Substitutions in a nanobody modelled against a tick MD-2-related lipid-recognition protein

The binder, a 115-residue nanobody (VHH), covered a surface of β-strands and adjoining loops on an MD-2-related lipid-recognition domain-containing protein from Rhipicephalinae ticks. This surface mixed aromatic and aliphatic side chains with small polar residues, glycines and glutamates. Nothing here was measured: the structures were computed, and every outcome was inferred from them.

Target sequence: MTGEQDPTVQVTNVTIRNAKLGEKMTIDTAFKITEPLDADPVLYVSFARPDGTELQCPDYISHCELKLCEGTKIDELQLSREWHNKCPILAGDYTTHVSVRLLDMKSSEEFIGNGSVVVTFNIGNGGEIVDWVYFTVYVEE

Starting nanobody: QLQLVESGGGLVQAGGSMRLSCAASRNIDSDIVGWHRQAPGKQRELVAKIWRGLTHKADSVKGRFTISRDNTKNTVYLQMNSLKVEDTAVYYCAAERMHTGEEYWGQGTQVTVSS

Predicted complex (target, then binder):
């Protein structure tokens, strides 16, 4: 991969707390937008094991495609609070706070495997790839 | 471990069209797959990339090139229309695995556009 260009959306920090089965995990994300997003931007969330084996979107996350503007679902409204769920999302610095309850059940244990899951955020705007970032979540039992 | 095999290159006259194919040895749903090119004496540059239905194309090829994929065949295509002599290059298929950042490259296929 050659050609370095600052992406329009730059995830600058991800902080995860209480990643433990039976607890409410919180994910705080800081990011910078360098040009307005105005073409129905979407956050795509995907999951894999550390070896790269892709996992399906878990049942308790009803969808892994979150509208950044004009979303009607609770997680979309929480995600988009700082820009009031409306486009254009202006250039600036933003944070998000998302809570996910990690149910202590067999399906959660099978999804988590050895306690590590890689999460990838991919951001699209108007059908274009804008940015992507990945990080590992370590889940305690 | 991912193998990428390019095909479809060759000689074409300016104004013509050509389609490149990149066949992947495994499912590429977790990969951003694209085409890069390198002309003699120049730096390799991104031409286009695709993930699911999302794409990105270099400004120099917008309106002329289209990237697509066949979800059933693990294959990515680059349709090149209105070709110019400046498009002459070795075209490489490349993939970046999103969850690991690992990069995979094909061997390249020559595209030559004659005037």
């Amino acid at each position: 991969m050659t050609g370095e260009q600052d992406p329009t959306v730059q995830v600058t920090n991800v902080t995860i707390r209480n990643a433990k089965l039976g607890e409410k995990m919180t994910i705080d994300t800081a990011f910078k937008i360098t040009e307005p997003l105005d073409a129905d931007p979407v956050l795509y969330v995907s999951f894999a094991r550390p070896d790269g084996t892709e996992l399906q979107c878990p049942d308790y996350i009803s969808h892994c495609e979150l509208k950044l503007c004009e979303g009607t679902k609770i997680d979309e409204l929480q995600l988009s609070r700082e820009w009031h769920n409306k486009c254009p999302i202006l250039a600036g610095d933003y944070t998000t706070h998302v809570s996910v309850r990690l149910l202590d059940m067999k399906s959660s244990e099978e999804f988590i495997g050895n306690g590590s899951v890689v999460v990838t955020f991919n951001i699209g705007n108007g059908g274009e790839i804008v940015d992507w970032v990945y990080f590992t979540v370590y889940v305690e039992e | 471990q991912l193998q990428l095999v390019e095909s479809g290159g060759g000689l074409v006259q300016a104004g013509g069209s050509m389609r490149l194919s990149c066949a992947a040895s495994r499912n590429i749903d977790s990969d951003i797959v694209g085409w890069h090119r390198q002309a003699p004496g120049k730096q390799r540059e991104l031409v286009a990339k695709i993930w699911r239905g999302l794409t990105h194309k270099a400004d120099s090829v917008k309106g002329r090139f289209t990237i697509s994929r066949d979800n059933t065949k693990n294959t990515v295509y680059l349709q090149m229309n209105s070709l110019k002599v400046e498009d002459t290059a070795v075209y490489y298929c490349a993939a970046e695995r999103m969850h690991t950042g690992e990069e995979y490259w094909g061997q390249g296929t020559q595209v030559t556009v004659s005037s």

Residues are numbered sequentially along each chain, not by an antibody scheme. All three complementarity-determining regions (CDRs) met the target in the starting model. In CDR1, S30 hydrogen-bonded to target E54, and I32 lay against target W132. In CDR2, W51 and L54 rested on target Y44 and nearby residues, while the backbone of T55 paired with that of target G127 and I129. CDR3 reached target residues including G52, T120, W132 and Y134. Each design was built from and compared with the reference, the best design up to that point, which was initially the starting nanobody.

Design 1. W51Y and G101F were introduced together. Binder W51 had rested against target Y44 and N122, while G101 had only grazed target Y134. The design ranked far worse and was set aside. The nanobody could not be placed reliably on the target, so no new contacts could be read. A smaller ring at position 51 or a bulky replacement for the flexible glycine may have been responsible.

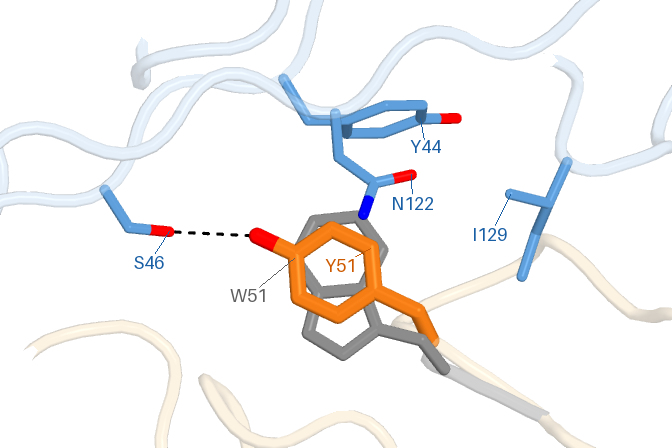
W51Y is shown with the old side chain in gray, the new one in orange, and target Y44, S46, N122 and I129 in blue. The close-ups each come from a single predicted structure, whose polar contacts are dashed; the text follows the consensus of the predictions, so the two can differ.

Design 2. This design combined D29N, L54T and M98W. Binder D29 had sat near the like-charged target E54, L54 had contacted target Y44, G124, G127 and I129, and M98 had lain against target T120 and W132. Predicted binding was greatly reduced, and no dependable binding geometry emerged. Any relief of charge repulsion was perhaps outweighed by the loss of leucine packing or by crowding from the tryptophan.

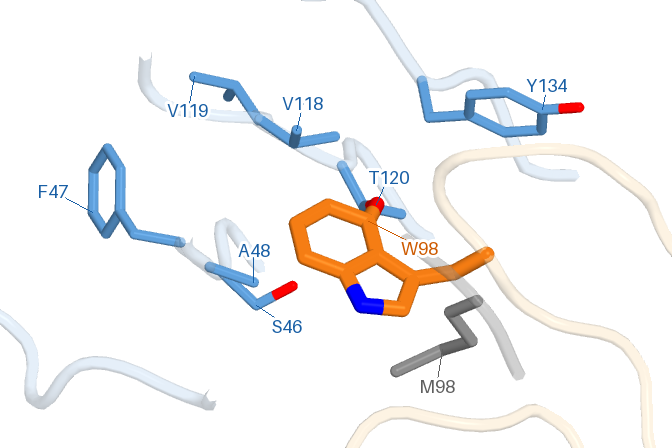
M98W is shown with target residues including S46, A48, V118, T120 and Y134.

Design 3. R52I was paired with T100L. Binder R52 had made marginal contact with target Y44 and E65, and the backbone of T100 had hydrogen-bonded to target Y134. The modelled interaction became much weaker, so the starting nanobody remained the reference. Both substitutions exchanged a polar side chain for a hydrophobic one, but the complex was too uncertain to show which mattered.

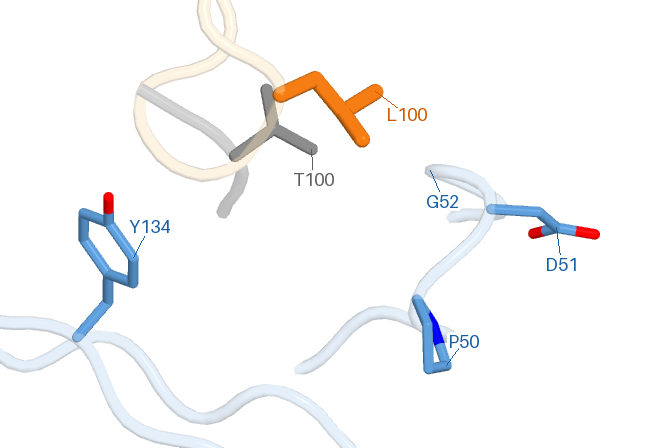
T100L is shown with target P50, D51, G52 and Y134.

Design 4. The substitutions were H56K and M98Q. Binder H56 had lightly touched target E128, and M98 had contacted target T120 and W132. Predicted binding was improved, and this design became the reference. K56 formed a salt bridge with target E4, while Q98 kept the methionine's contacts and added a hydrogen bond to target N122. Glutamine is close to methionine in size but ends in an amide, which plausibly suited this partly polar patch. The comparison did not separate the two substitutions.

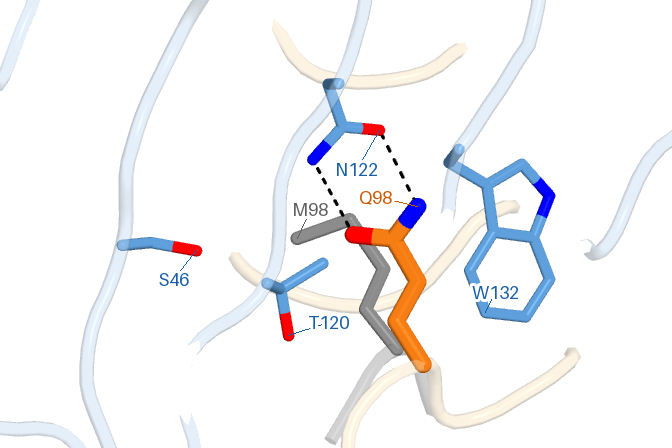
M98Q is shown with target S46, T120, N122 and W132.

Design 5. K49V replaced a CDR2 lysine that formed a salt bridge with target E4 in the reference. The design ranked worse and was not kept. V49 made only slight contact with target I129, although binder E96 and E103 gained contacts with target M1. A short, uncharged side chain cannot pair with a glutamate, so the lost salt bridge was the likely cause.

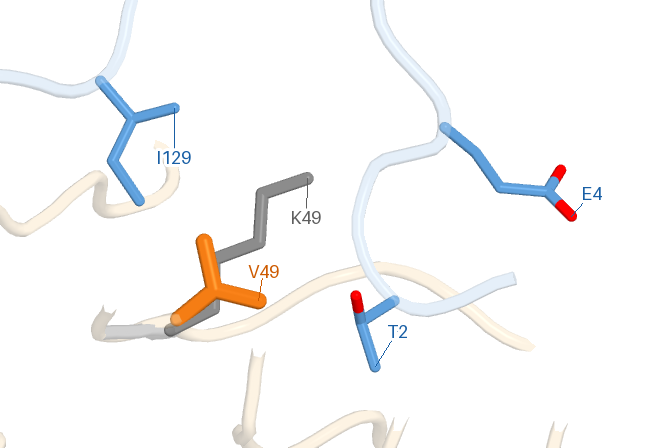
K49V is shown with target T2, E4 and I129.

Design 6. K49N and Q98Y were made together. Binder K49 had paired with target E4, and Q98 had lain against target T120 and W132 while hydrogen-bonding to target N122. Predicted binding was sharply reduced, and the position of the nanobody was uncertain. The missing charge at position 49, the large ring at position 98, or both could have caused this.

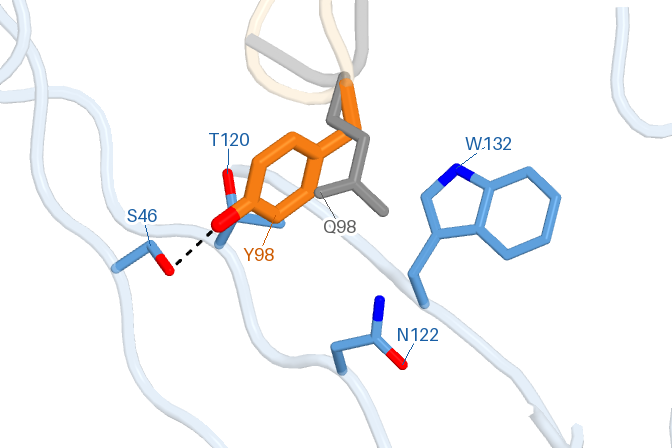
Q98Y is shown with target S46, T120, N122 and W132.

Design 7. W51N exchanged the binder tryptophan that contacted target Y44 and N122 for a small amide. The modelled interaction got weaker, and design 4 remained the reference. N51 hydrogen-bonded to target N122 and touched target I129, and binder L54 gained contact with target E128. Position 51 no longer met target Y44, however, suggesting that the broad aromatic surface was worth more than the new hydrogen bond.

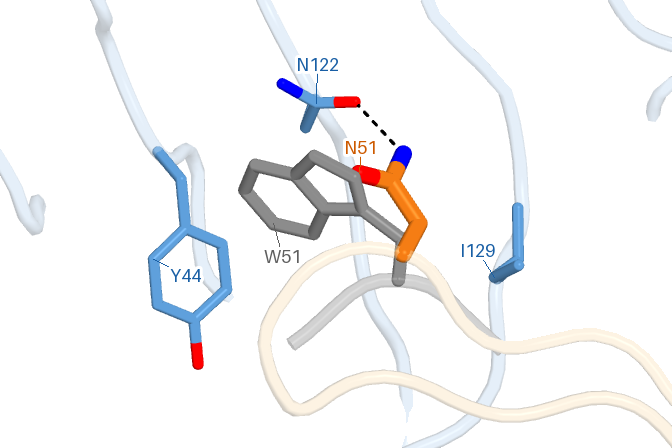
W51N is shown with target Y44, N122 and I129.

Design 8. R97N altered a CDR3 arginine that only brushed target G52 in the reference. The design ranked better, and the substitution was carried forward. N97 itself made only faint contact with target G52 and W132, but its neighbors' contacts changed. The backbone of binder Q98 gained a hydrogen bond to target T120, and H99 traded contact with target V118 for target G52 and E54. The benefit may therefore have been indirect, with the shorter side chain letting CDR3 settle differently.

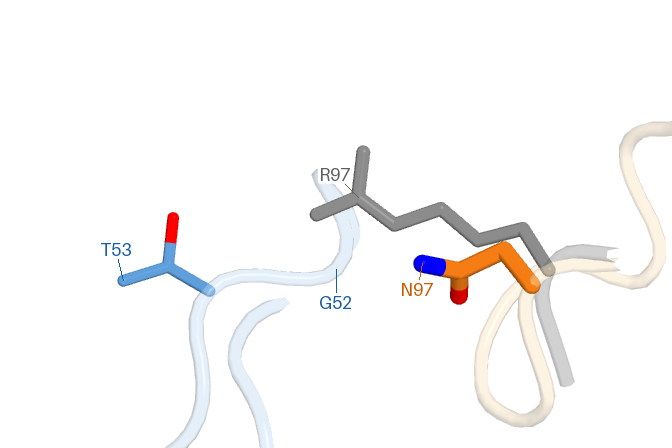
R97N is shown with target G52 and T53.

Design 9. K57Y changed a CDR2 lysine that had no persistent contact with the target. Predicted binding was essentially unchanged, and the substitution was not adopted. Y57 also failed to engage the target, which probably explained the tolerance. The backbone hydrogen bond from binder Q98 to target T120 disappeared without evident cost.

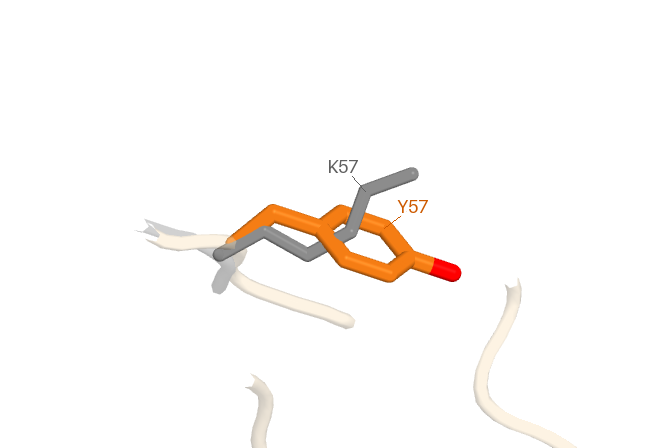
K57Y is shown with no target residue near enough to be drawn.

Design 10. Q98Y was combined with G101W. Binder Q98 had contacted target W132 and hydrogen-bonded to target N122 and, through its backbone, to target T120; G101 had grazed target Y134. The modelled interaction became far weaker. Y98 lay against target S46 and T120 with neither hydrogen bond, and W101 covered target W132 and Y134. Binder S30 lost its packing against target E54, E96 left target W132, and H99 lost its hydrogen bond to target T120. The two large rings appeared to gain their contacts by disturbing existing ones, although neither was tested alone.

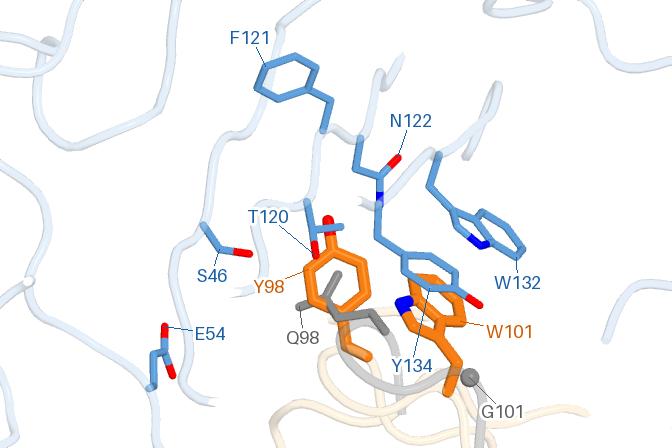
Q98Y and G101W are shown with target residues including S46, T120, N122, W132 and Y134.

Design 11. This design carried S30Y and L54M. Binder S30 had touched and hydrogen-bonded to target E54, and L54 had rested on target Y44, G124, G127 and I129. It ranked far worse than the reference. Y30 still touched target E54 but made no hydrogen bond, while M54 kept the leucine's partners. Binder K56 gained a salt bridge with target E128, whereas H99 lost packing against target G52, E54 and T120. The lost hydrogen bond and looser H99 were plausible causes, but a poorer fit of methionine could not be excluded.

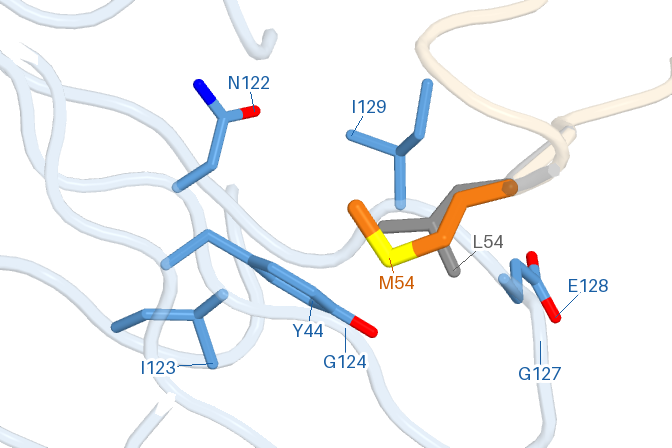
L54M is shown with target residues including Y44, G124, G127, E128 and I129.

Design 12. D31F replaced a CDR1 aspartate that made no lasting contact with the target. The ranking stayed about the same, and design 8 remained the reference. F31 found no steady partner either, and the backbone hydrogen bond from binder Q98 to target T120 was again lost. The added hydrophobic surface presumably offered little because it did not meet the target.

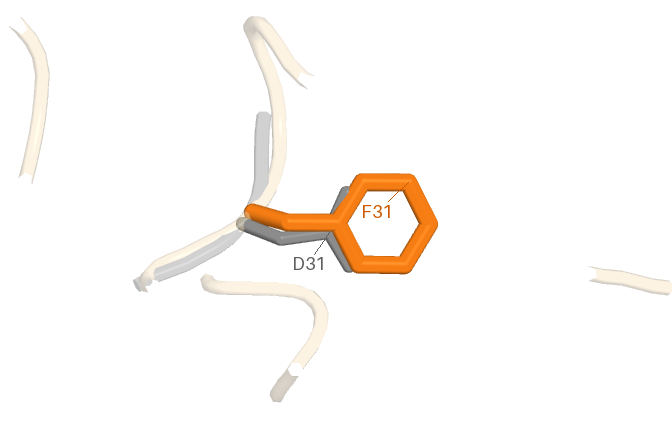
D31F is shown without target residues, as none was close enough to be drawn.

Design 13. G53E, E96L and E102V were introduced together. Binder G53 had lightly touched target G127, E96 had lain against target W132, and E102 had no stable contact. The modelled interaction got stronger, making this design the reference. E53 hydrogen-bonded to target Y44, L96 stayed on target W132, and V102 remained unengaged. Binder R52 and N97 gained hydrogen bonds to target S46 and the target G52 backbone, respectively. The backbone hydrogen bonds of binder Q98 and T100 were lost, as was the packing of H99 against target E54. Leucine may have suited the tryptophan ring better than glutamate did, and the new hydrogen bonds may have helped, but no single substitution could be credited.

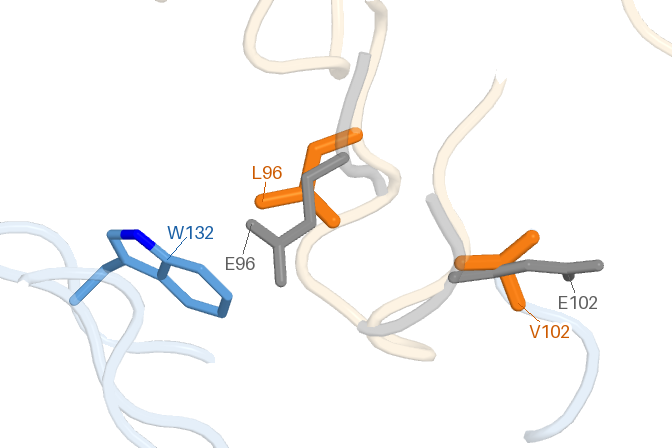
E96L and E102V are shown with target W132.

Design 14. K56L replaced the CDR2 lysine that, like binder K49, formed a salt bridge with target E4. Predicted binding was about the same, and the lysine was retained. L56 lacked the bridge and only skimmed target E128 and I129. This bridge thus seemed dispensable, perhaps because K49 could still pair with the same glutamate. The result hinted that M98Q had mattered more in design 4, although the backgrounds differed.

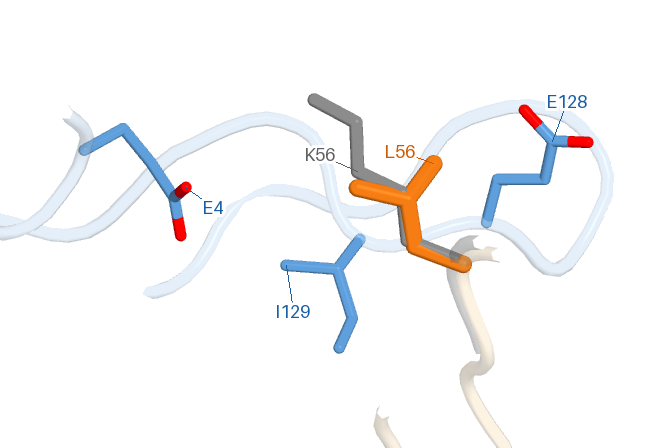
K56L is shown with target E4, E128 and I129.

Design 15. The substitutions were W51L, R52T and N97T. Binder W51 had contacted target Y44 and N122, R52 had hydrogen-bonded to target S46 and formed a salt bridge with target E54, and N97 had hydrogen-bonded to the backbone of target G52. Predicted binding was greatly reduced. L51 kept only target N122, and neither threonine held a steady contact. Binder E53 lost its hydrogen bond to target Y44, H99 came away from target T120, and D29 sat near the like-charged target E54. The smaller side chains together probably undid a network spanning CDR2 and CDR3.

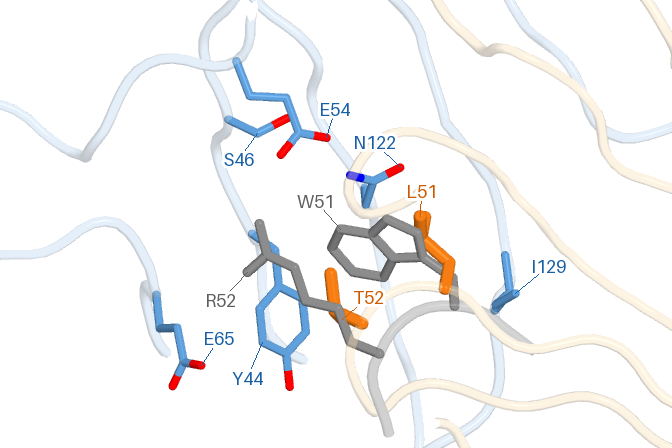
W51L and R52T are shown with target residues including Y44, S46, E54 and N122.

Design 13 was the best overall. It carried G53E, H56K, E96L, R97N, M98Q and E102V, ranked far better than the starting nanobody, and had a confidently predicted interface.

Final nanobody: QLQLVESGGGLVQAGGSMRLSCAASRNIDSDIVGWHRQAPGKQRELVAKIWRELTKKADSVKGRFTISRDNTKNTVYLQMNSLKVEDTAVYYCAALNQHTGVEYWGQGTQVTVSS

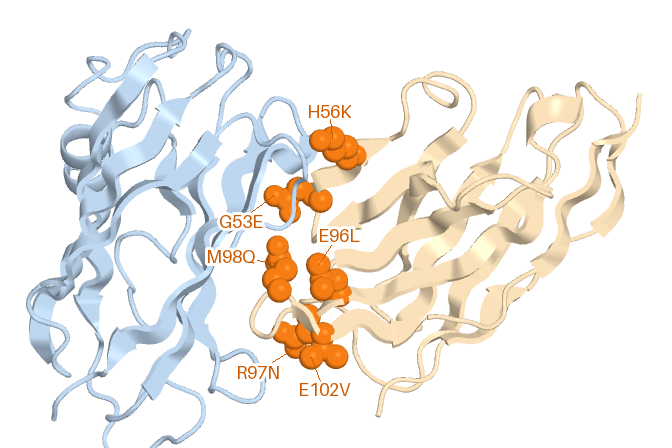
The final complex is shown with the target in pale blue, the binder in pale orange, and the side chains that differ from the start as orange spheres.

Overall, the predictions favored an interface carried by CDR2 and CDR3, supported in CDR1 by S30 on target E54 and I32 on target W132. The clearest CDR2 preferences, from single substitutions, were a positive side chain at position 49 for target E4 and a tryptophan at position 51 for target Y44 and N122. The best model also had R52 paired with target S46 and E54, E53 hydrogen-bonded to target Y44, L54 against target Y44 and I129, and the T55 backbone paired with target G127 and I129.

In CDR3, the predictions favored asparagine over arginine at position 97, beside target G52. Evidence from combined substitutions pointed to an aliphatic residue at position 96 on target W132 and a medium-sized amide at position 98 reaching target N122. Binder H99 was never varied, but it lost contacts with target T120 in several designs that ranked far worse.

The predictions argued against removing the charge at binder position 49 or the tryptophan at position 51. They also disfavored combinations that placed large rings at positions 30, 98 or 101, or that replaced R52 or L54. Aromatic residues at the non-contacting positions 31 and 57 brought no predicted gain, and position 56 tolerated the loss of its charge.